The target is a bacterial secondary thiamine-phosphate synthase enzyme: MEIKVKTTKHDEILDITDKIAELIKNEETEEGMCFVFVKHTTCAVTTSEYTNDVKQDFLDFLRKITPQINFRHDQKHSPDHLLSSLIGPSLSIPIKDGALDLGTWQRVFLVELSGPKERTISVTIIDE

The starting binder is a nanobody of 124 residues: QVQLQESGGGLVQAGGSLRLSCATSTHIDDLSLVAWFRQAPGKEREFVAVLRIALRRADYANSVKNRFTISRDNAKNTVYLQMNSLKPEDTAVYYCAAAKEWQYFNLPEEWDNWGQGTQVTVSS

Modelled complex:
């Protein structure tokens, strides 16, 4: 299964939790695993607490930890690729009682690092 | 923008049960959160229960956990609060609230869409 999401800024966080949950709504999986994979090299997925402050702090932090060095690949775009790789392209989320087994405040973040773009997110469900 | 109407309140003896209803003008699947809050006289509005729609999870205040159950009926666009083992301290006006976007659900100040409320009175 796939989700397509349009980003509107170079750096952006989107909450994709409910989009993923809707994909598994019609599945008959009561217990299992949900695998999320971003099919891109300048975009990543992770989990965090949802607030606008956390989202902005996350993006600011990412750009602050990027070193001022001479990148061999592309000086402008190497940080976007490297930050995406450091965060990672995938998540594994348990399914319990037919729904994502997330913490109370835990949300699934798509982290855009080279937008605006259309991003393709693969969602795979495996029954237990 | 979401119209909400609570019903099902009334007078009940301690140990009894009531079921509250919250009819919504919007399909429940178009909402992110539907919650119940309550307000006793002279007190602030406090969280009771929430249904996280897409996640199909419910969360409860500690004071009502294992006594109250939140549920939904999509065909009727209605969210329910089943209240069992009622106590005098459950006496309050009960409010339904809804949100189209994810937010902190246990803070009354985060919500913009409220019903008019329904009175629940538990006699000892």
């Amino acid at each position: 299964m796939e989700i397509k999401v349009k980003t509107t800024k170079h750096d952006e966080i989107l909450d994709i939790t409910d989009k993923i949950a809707e994909l598994i709504k019609n599945e008959e999986t009561e217990e299992g695993m949900c695998f999320v994979f971003v099919k891109h090299t300048t975009c990543a997925v992770t989990t965090s607490e949802y607030t606008n402050d956390v989202k902005q702090d996350f993006l600011d932090f990412l750009r602050k930890i990027t070193p001022q060095i001479n990148f061999r690949h592309d000086q402008k775009h190497s940080p976007d690729h490297l930050l995406s790789s450091l965060i990672g392209p995938s998540l594994s989320i348990p399914i319990k009682d037919g729904a994502l087994d997330l913490g109370t405040w835990q949300r699934v973040f798509l982290v855009e690092l080279s937008g605006p773009k259309e991003r393709t997110i693969s969602v795979t469900i495996i029954d237990e | 923008q979401v119209q909400l109407q609570e019903s099902g309140g009334g007078l009940v003896q301690a140990g009894g049960s009531l079921r509250l209803s919250c009819a919504t003008s919007t399909h429940i699947d178009d909402l992110s959160l539907v919650a119940w809050f309550r307000q006793a006289p002279g007190k602030e509005r406090e969280f009771v229960a929430v249904l996280r729609i897409a996640l199909r999870r419910a969360d409860y205040a500690n004071s009502v956990k294992n006594r109250f159950t939140i549920s939904r009926d999509n065909a009727k666009n209605t969210v329910y609060l089943q209240m069992n083992s009622l106590k005098p301290e459950d006496t309050a006006v009960y409010y339904c609230a809804a949100a189209k976007e994810w937010q902190y659900f246990n803070l009354p100040e985060e919500w913009d869409n409220w019903g008019q409320g329904t009175q629940v009175t538990v006699s000892s």

The site spans the target's helical Asp18 and Lys25, strand residue Arg107, and loops carrying Tyr50, Thr51 and the stretch from Asp97 to Trp105. The binder's CDR1 faces the helical residues, CDR2 lies along the longer loop, and CDR3 meets target Tyr50 and Trp105. Numbering is sequential along each chain and follows no antibody scheme. All structures and outcomes here are computed, not measured. Each variant is made from the reference, meaning the best design so far.

What does N106I do in CDR3?

It is predicted to leave the stability of the complex about unchanged and is not kept. Isoleucine rests against target Trp105 as asparagine does, so this contact seems to accept either a polar or a nonpolar side chain. Binder Asp59 also gains a hydrogen bond to target Thr104, with no evident benefit.

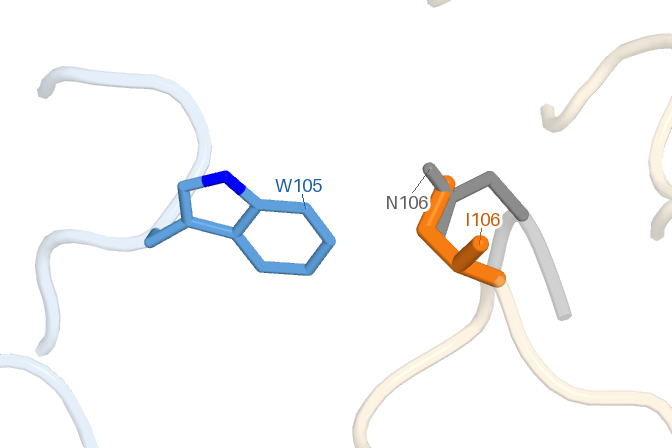
N106I is shown beside target Trp105, with the old side chain gray, the new one orange and the target blue. Dashes in these pictures mark polar contacts in a single prediction; a bond that most other predictions lack is treated as absent in the text.

How does the pair A54H/Y104N fare?

It comes out level in the prediction, and the reference stands. His54 takes over alanine's contact with target Asp18. Asn104 still meets target Trp105 but gives up tyrosine's hydrogen bond to Glu49 and its packing against Glu49 and Thr51, which suggests that those contacts are dispensable.

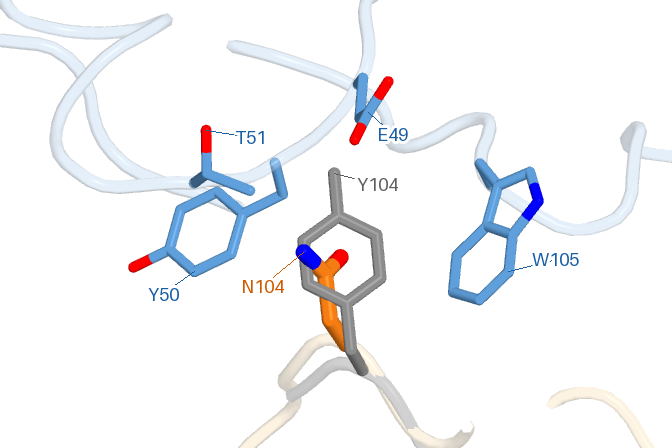
Y104N is shown with target Glu49, Tyr50, Thr51 and Trp105.

What happens when D29E lengthens an acidic side chain in CDR1?

Affinity is expected to stay about the same, and Asp29 remains. Aspartate forms a salt bridge with target Lys25, whereas glutamate only grazes target Glu22. The bridge therefore appears to contribute little.

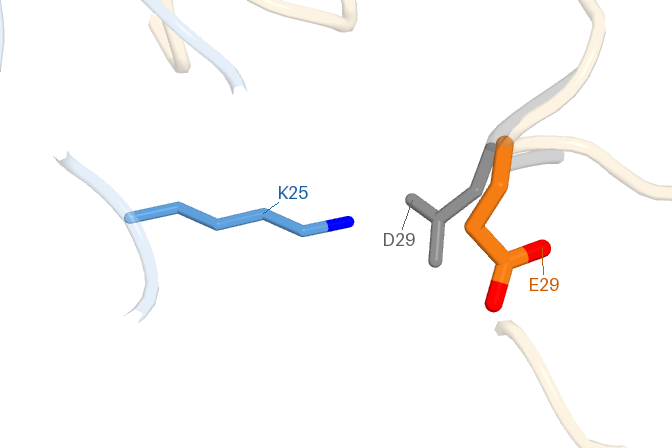
D29E is shown with target Lys25.

Does L55F/Y104R change the picture?

The prediction is essentially unmoved, so neither mutation is kept. Phe55 adds target Ala21 and Leu102 to leucine's contacts with Thr17 and Leu100. Arg104 forms a salt bridge with target Glu49 and stays against Trp105, but loses Thr51. Binder Arg52 also loses its hydrogen bond to the target's Thr104 backbone, so gains and losses may cancel.

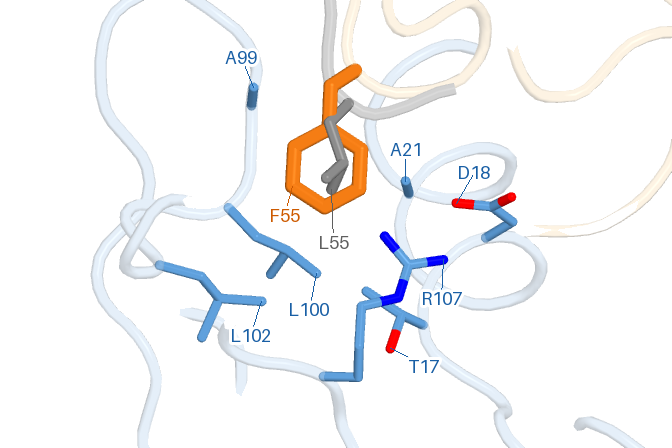
L55F is shown among target residues including Thr17, Ala21, Leu100 and Leu102.

What comes of D59N/W102F?

This variant is predicted to stabilize the complex and becomes the reference. Phe102 keeps tryptophan's packing against target Tyr50 and Arg107 and adds Trp105, while binder Gln103 and Tyr104 now reach target Tyr50. Residue 59 only brushes target Thr104 in either form. The smaller ring may help CDR3 settle against the target's aromatics, but removing a negative charge could also matter, and the two effects cannot be separated.

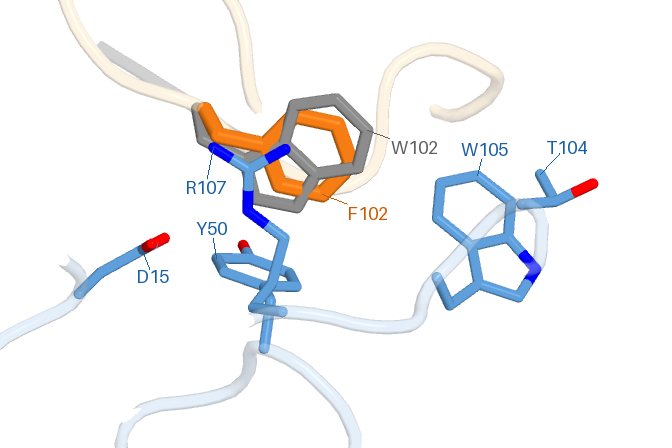
W102F is shown with target Asp15, Tyr50, Thr104, Trp105 and Arg107.

Does trimming a CDR2 side chain with I53V matter?

It is expected to have little effect on affinity, and the reference is unchanged. Neither isoleucine nor valine makes a lasting contact with the target, which fits the neutral result.

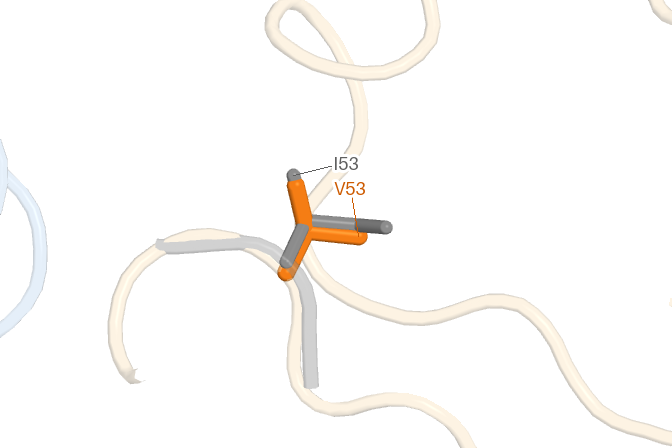
I53V is shown with no target residue near enough to draw.

What is the effect of A54D/R57K/F102E/F105M?

It is predicted to destabilize the complex severely and is dropped. The binder cannot be placed reliably, so its new contacts are unknown. In the reference, Phe102 and Phe105 both lie against target Trp105, Ala54 touches target Asp18, and Arg57 bonds to the target's Lys96 backbone. Losing two rings and putting an acid beside Asp18 are both plausible costs.

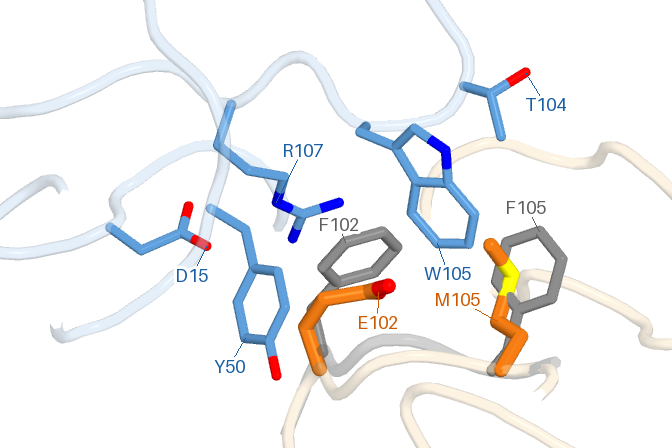
F102E/F105M is laid onto the reference pose near target Tyr50, Thr104, Trp105 and Arg107.

Where does A54L/R57Q land?

It comes out behind in the prediction and is not kept. Leu54 meets target Asp18 as alanine does. Gln57 loses arginine's hydrogen bond to the target's Lys96 backbone and only skims Leu100 through Leu102, while binder Arg56 switches its backbone partner from Gly98 to Asp97. The lost bond or positive charge may be responsible, though leucine's bulk cannot be excluded.

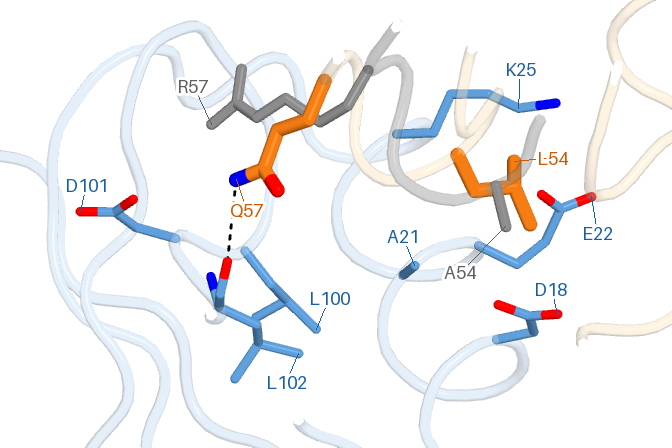
A54L/R57Q is shown with target residues including Asp18, Leu100, Asp101 and Leu102.

What if F102I/F105W puts other hydrophobic residues in CDR3?

The pair is expected to reduce affinity sharply, and both phenylalanines stay. No dependable binding arrangement emerges to replace their contacts with target Tyr50, Thr104, Trp105 and Arg107. Hydrophobicity alone seems insufficient: branched isoleucine may fit poorly where a flat ring sits, or tryptophan may be too large at binder position 105.

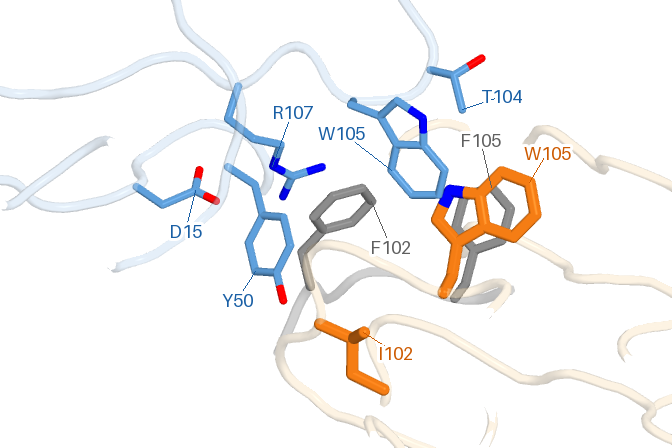
F102I/F105W is overlaid on the reference pose beside target Tyr50, Thr104, Trp105 and Arg107.

How does Q103F compare?

It is expected to enhance affinity and is carried into the new reference. Glutamine and phenylalanine both lie against target Tyr50, so the partner is unchanged. An aromatic ring probably offers that tyrosine a broader nonpolar surface than a flexible amide does.

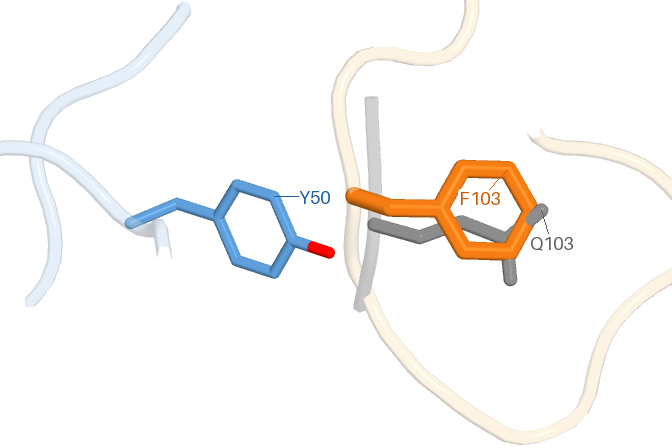
Q103F is shown beside target Tyr50.

What follows when R52I removes a charge from CDR2?

The variant roughly ties with the reference in the prediction and is set aside. Arginine by now only grazes target Gly103 and Thr104, and isoleucine only Thr104. Among other rearrangements, binder Arg56 gains a salt bridge with target Glu30 while Arg57 loses its bonds to the target's Lys96 and Ala99 backbone, perhaps an even trade.

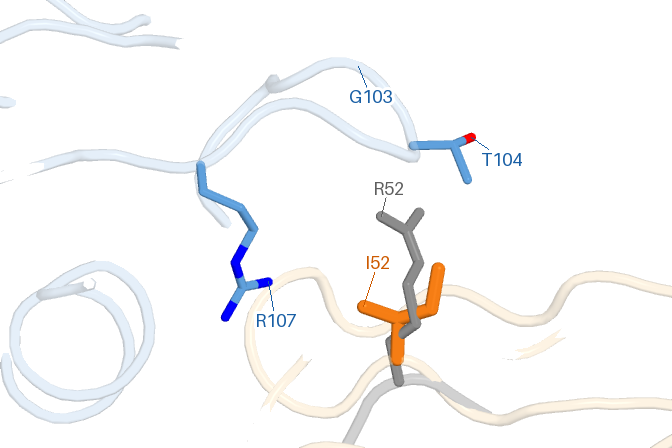
R52I is shown with target Gly103, Thr104 and Arg107.

How does the complex respond to L55A/R56Y/R57N/Y104H?

These mutations are predicted to destabilize it greatly and are discarded, with no trustworthy pose to inspect. In the reference, Leu55 contacts target Thr17 and Leu100, the two arginines bond to the target backbone at Lys96, Gly98 and Ala99, and Tyr104 touches target Glu49 through Thr51 and Trp105. Since binder position 104 tolerates other replacements, the CDR2 mutations are the likelier cause.

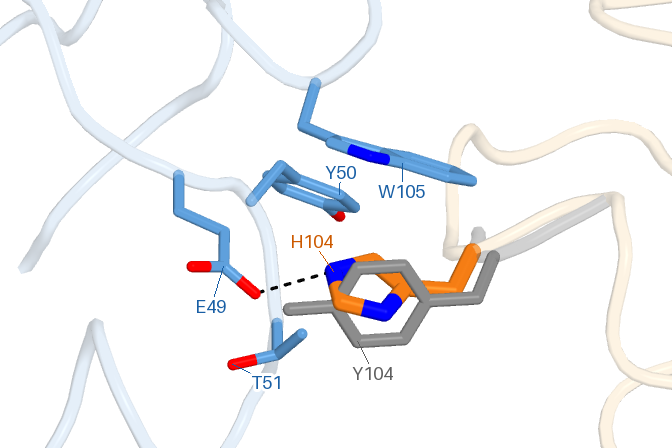
Y104H is shown with target Glu49, Tyr50, Thr51 and Trp105.

What about R52Q/A54P/F102Y/F103G?

It comes out far behind in the prediction and is rejected. Gln52 stays at the fringe of the interface, and Pro54 still meets target Asp18. Tyr102 gains hydrogen bonds with target Tyr50 and the Thr104 backbone but no longer packs against Trp105, while Gly103 retains little of phenylalanine's contact with Tyr50. Lost aromatic packing may outweigh the new bonds, and proline and glycine could also disturb the loops.

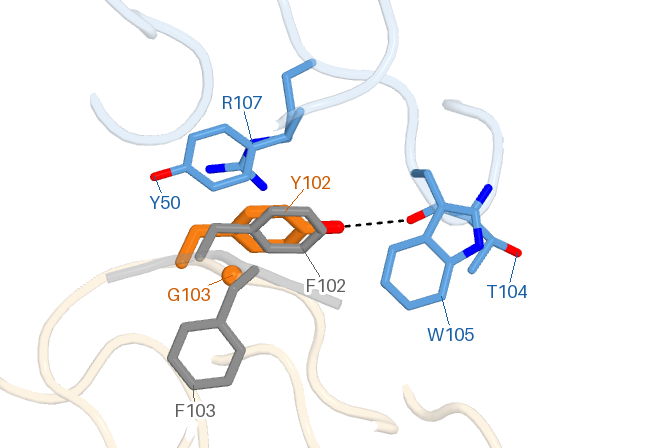
F102Y/F103G is shown with target Tyr50, Thr104, Trp105 and Arg107.

And what does S32K/F102Y do?

It is expected to reduce affinity substantially, so the reference holds. Lys32 turns serine's faint contact with target Asp18 into a salt bridge. Tyr102 also bonds to Asp18, and again loses target Trp105. That repeated loss suggests the added hydroxyl draws the ring out of position, although F102Y is never tested alone.

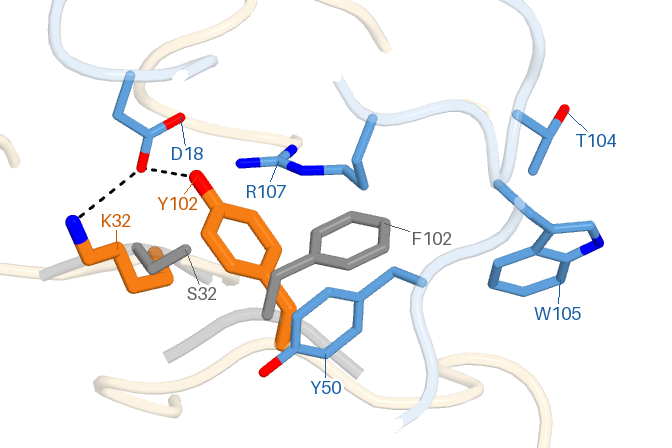
S32K/F102Y is shown with target Asp18, Tyr50, Thr104, Trp105 and Arg107.

What results from combining R52I/I53V/R57K/Y104K?

The combination comes out ahead in the prediction and becomes the reference. The binder shifts: Ile52 now packs against target Thr104, and Lys57 bonds to the target backbone at Leu102 instead of Lys96 and Ala99. Lys104 keeps target Thr51 and Trp105 but releases Glu49 and Tyr50, and Val53 still has no stable contact.

Elsewhere, binder Leu55 moves from target Leu100 to Leu102, Arg56 moves its hydrogen bond from Gly98 to Asp97, and Phe103 leaves Tyr50. R52I and I53V are each neutral alone, so the gain may come from the lysines or from the new fit as a whole.

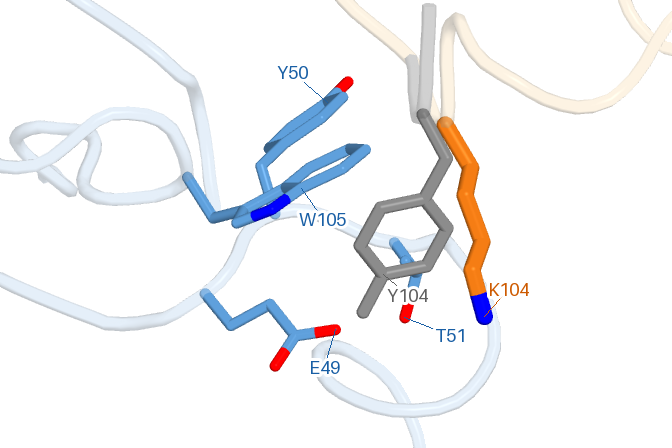
Y104K is shown with target Glu49, Tyr50, Thr51 and Trp105.

What does S32E do on its own?

It is predicted to destabilize the complex strongly, and serine stays. Ser32 hydrogen-bonds to target Asp18, whereas glutamate brings a negative charge close to that acid. Repulsion, perhaps with crowding, apparently outweighs a new salt bridge to target Arg107. Binder Asp29 also loses its packing against target Lys25.

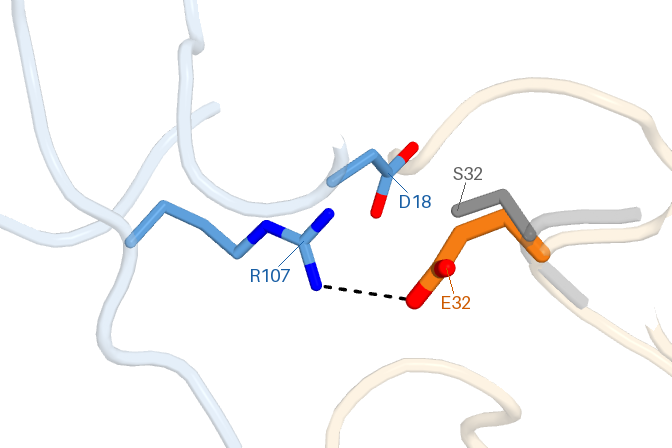
S32E is shown with target Asp18 and Arg107.

How does R56D/K57A turn out?

It is expected to reduce affinity and is not adopted. Arg56 bonds to the target's Asp97 backbone and lies along Gly98 and Ala99, while Asp56 merely brushes Ala99. Ala57 loses lysine's bond to the target's Leu102 backbone. Long, positively charged donors probably suit this loop's carbonyl oxygens, and neither new side chain can play that role.

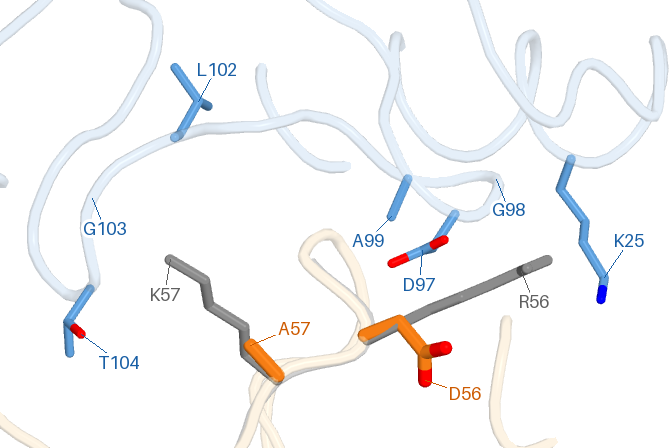
R56D/K57A is shown with target residues including Asp97, Gly98, Ala99 and Leu102.

Where does S32D/I52L/L55D/R56Q stand?

It comes out far behind in the prediction and is dropped. With no credible pose, only the old contacts offer clues. Asp32 would put an acid near target Asp18, Asp55 would replace a nonpolar contact with target Leu102, and Leu52 and Gln56 might loosen the hold on target Thr104 and Asp97. No single mutation can be blamed.

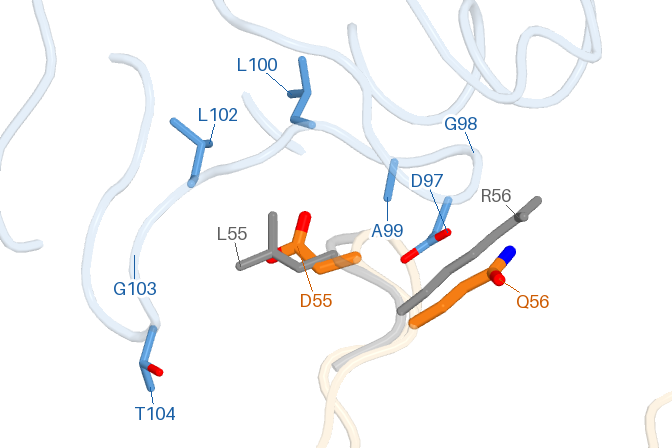
L55D/R56Q is laid onto the reference pose near target Asp97, Gly98, Ala99, Leu100 and Leu102.

Which design is best overall?

The one carrying R52I/I53V/R57K/D59N/W102F/Q103F/Y104K comes out far ahead of the start in the prediction, and its interface is modelled with moderate confidence.

Its sequence is: QVQLQESGGGLVQAGGSLRLSCATSTHIDDLSLVAWFRQAPGKEREFVAVLIVALRKANYANSVKNRFTISRDNAKNTVYLQMNSLKPEDTAVYYCAAAKEFFKFNLPEEWDNWGQGTQVTVSS

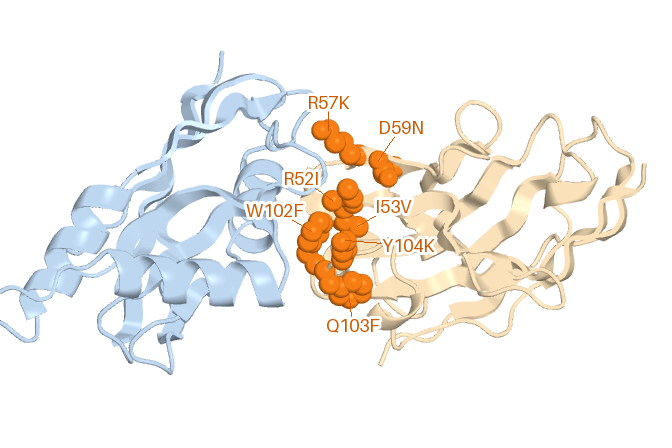
The final complex is shown with the target pale blue, the binder pale orange and the side chains that differ from the start as orange spheres.

What does this target want from a binder?

The predictions favor phenylalanines at binder positions 102 and 105, packed around target Trp105 and reaching Tyr50, Thr104 and Arg107. They also prefer phenylalanine to glutamine at 103, although its Tyr50 contact is absent from the final pose. In CDR2 they favor a nonpolar residue at 55 and long, basic side chains at 56 and 57 that bond to the target's loop backbone. Opposite target Asp18, a small, neutral serine suits position 32. Binder positions 29, 52, 53, 104 and 106 appear more forgiving.

The predictions disfavor an acid at 32 and, on the evidence of combined mutations, tyrosine or nonaromatic residues at 102, replacement of Phe105, small or acidic residues at 55, and loss of positive charge at 56 and 57. A new salt bridge is not in itself a sign of higher predicted affinity.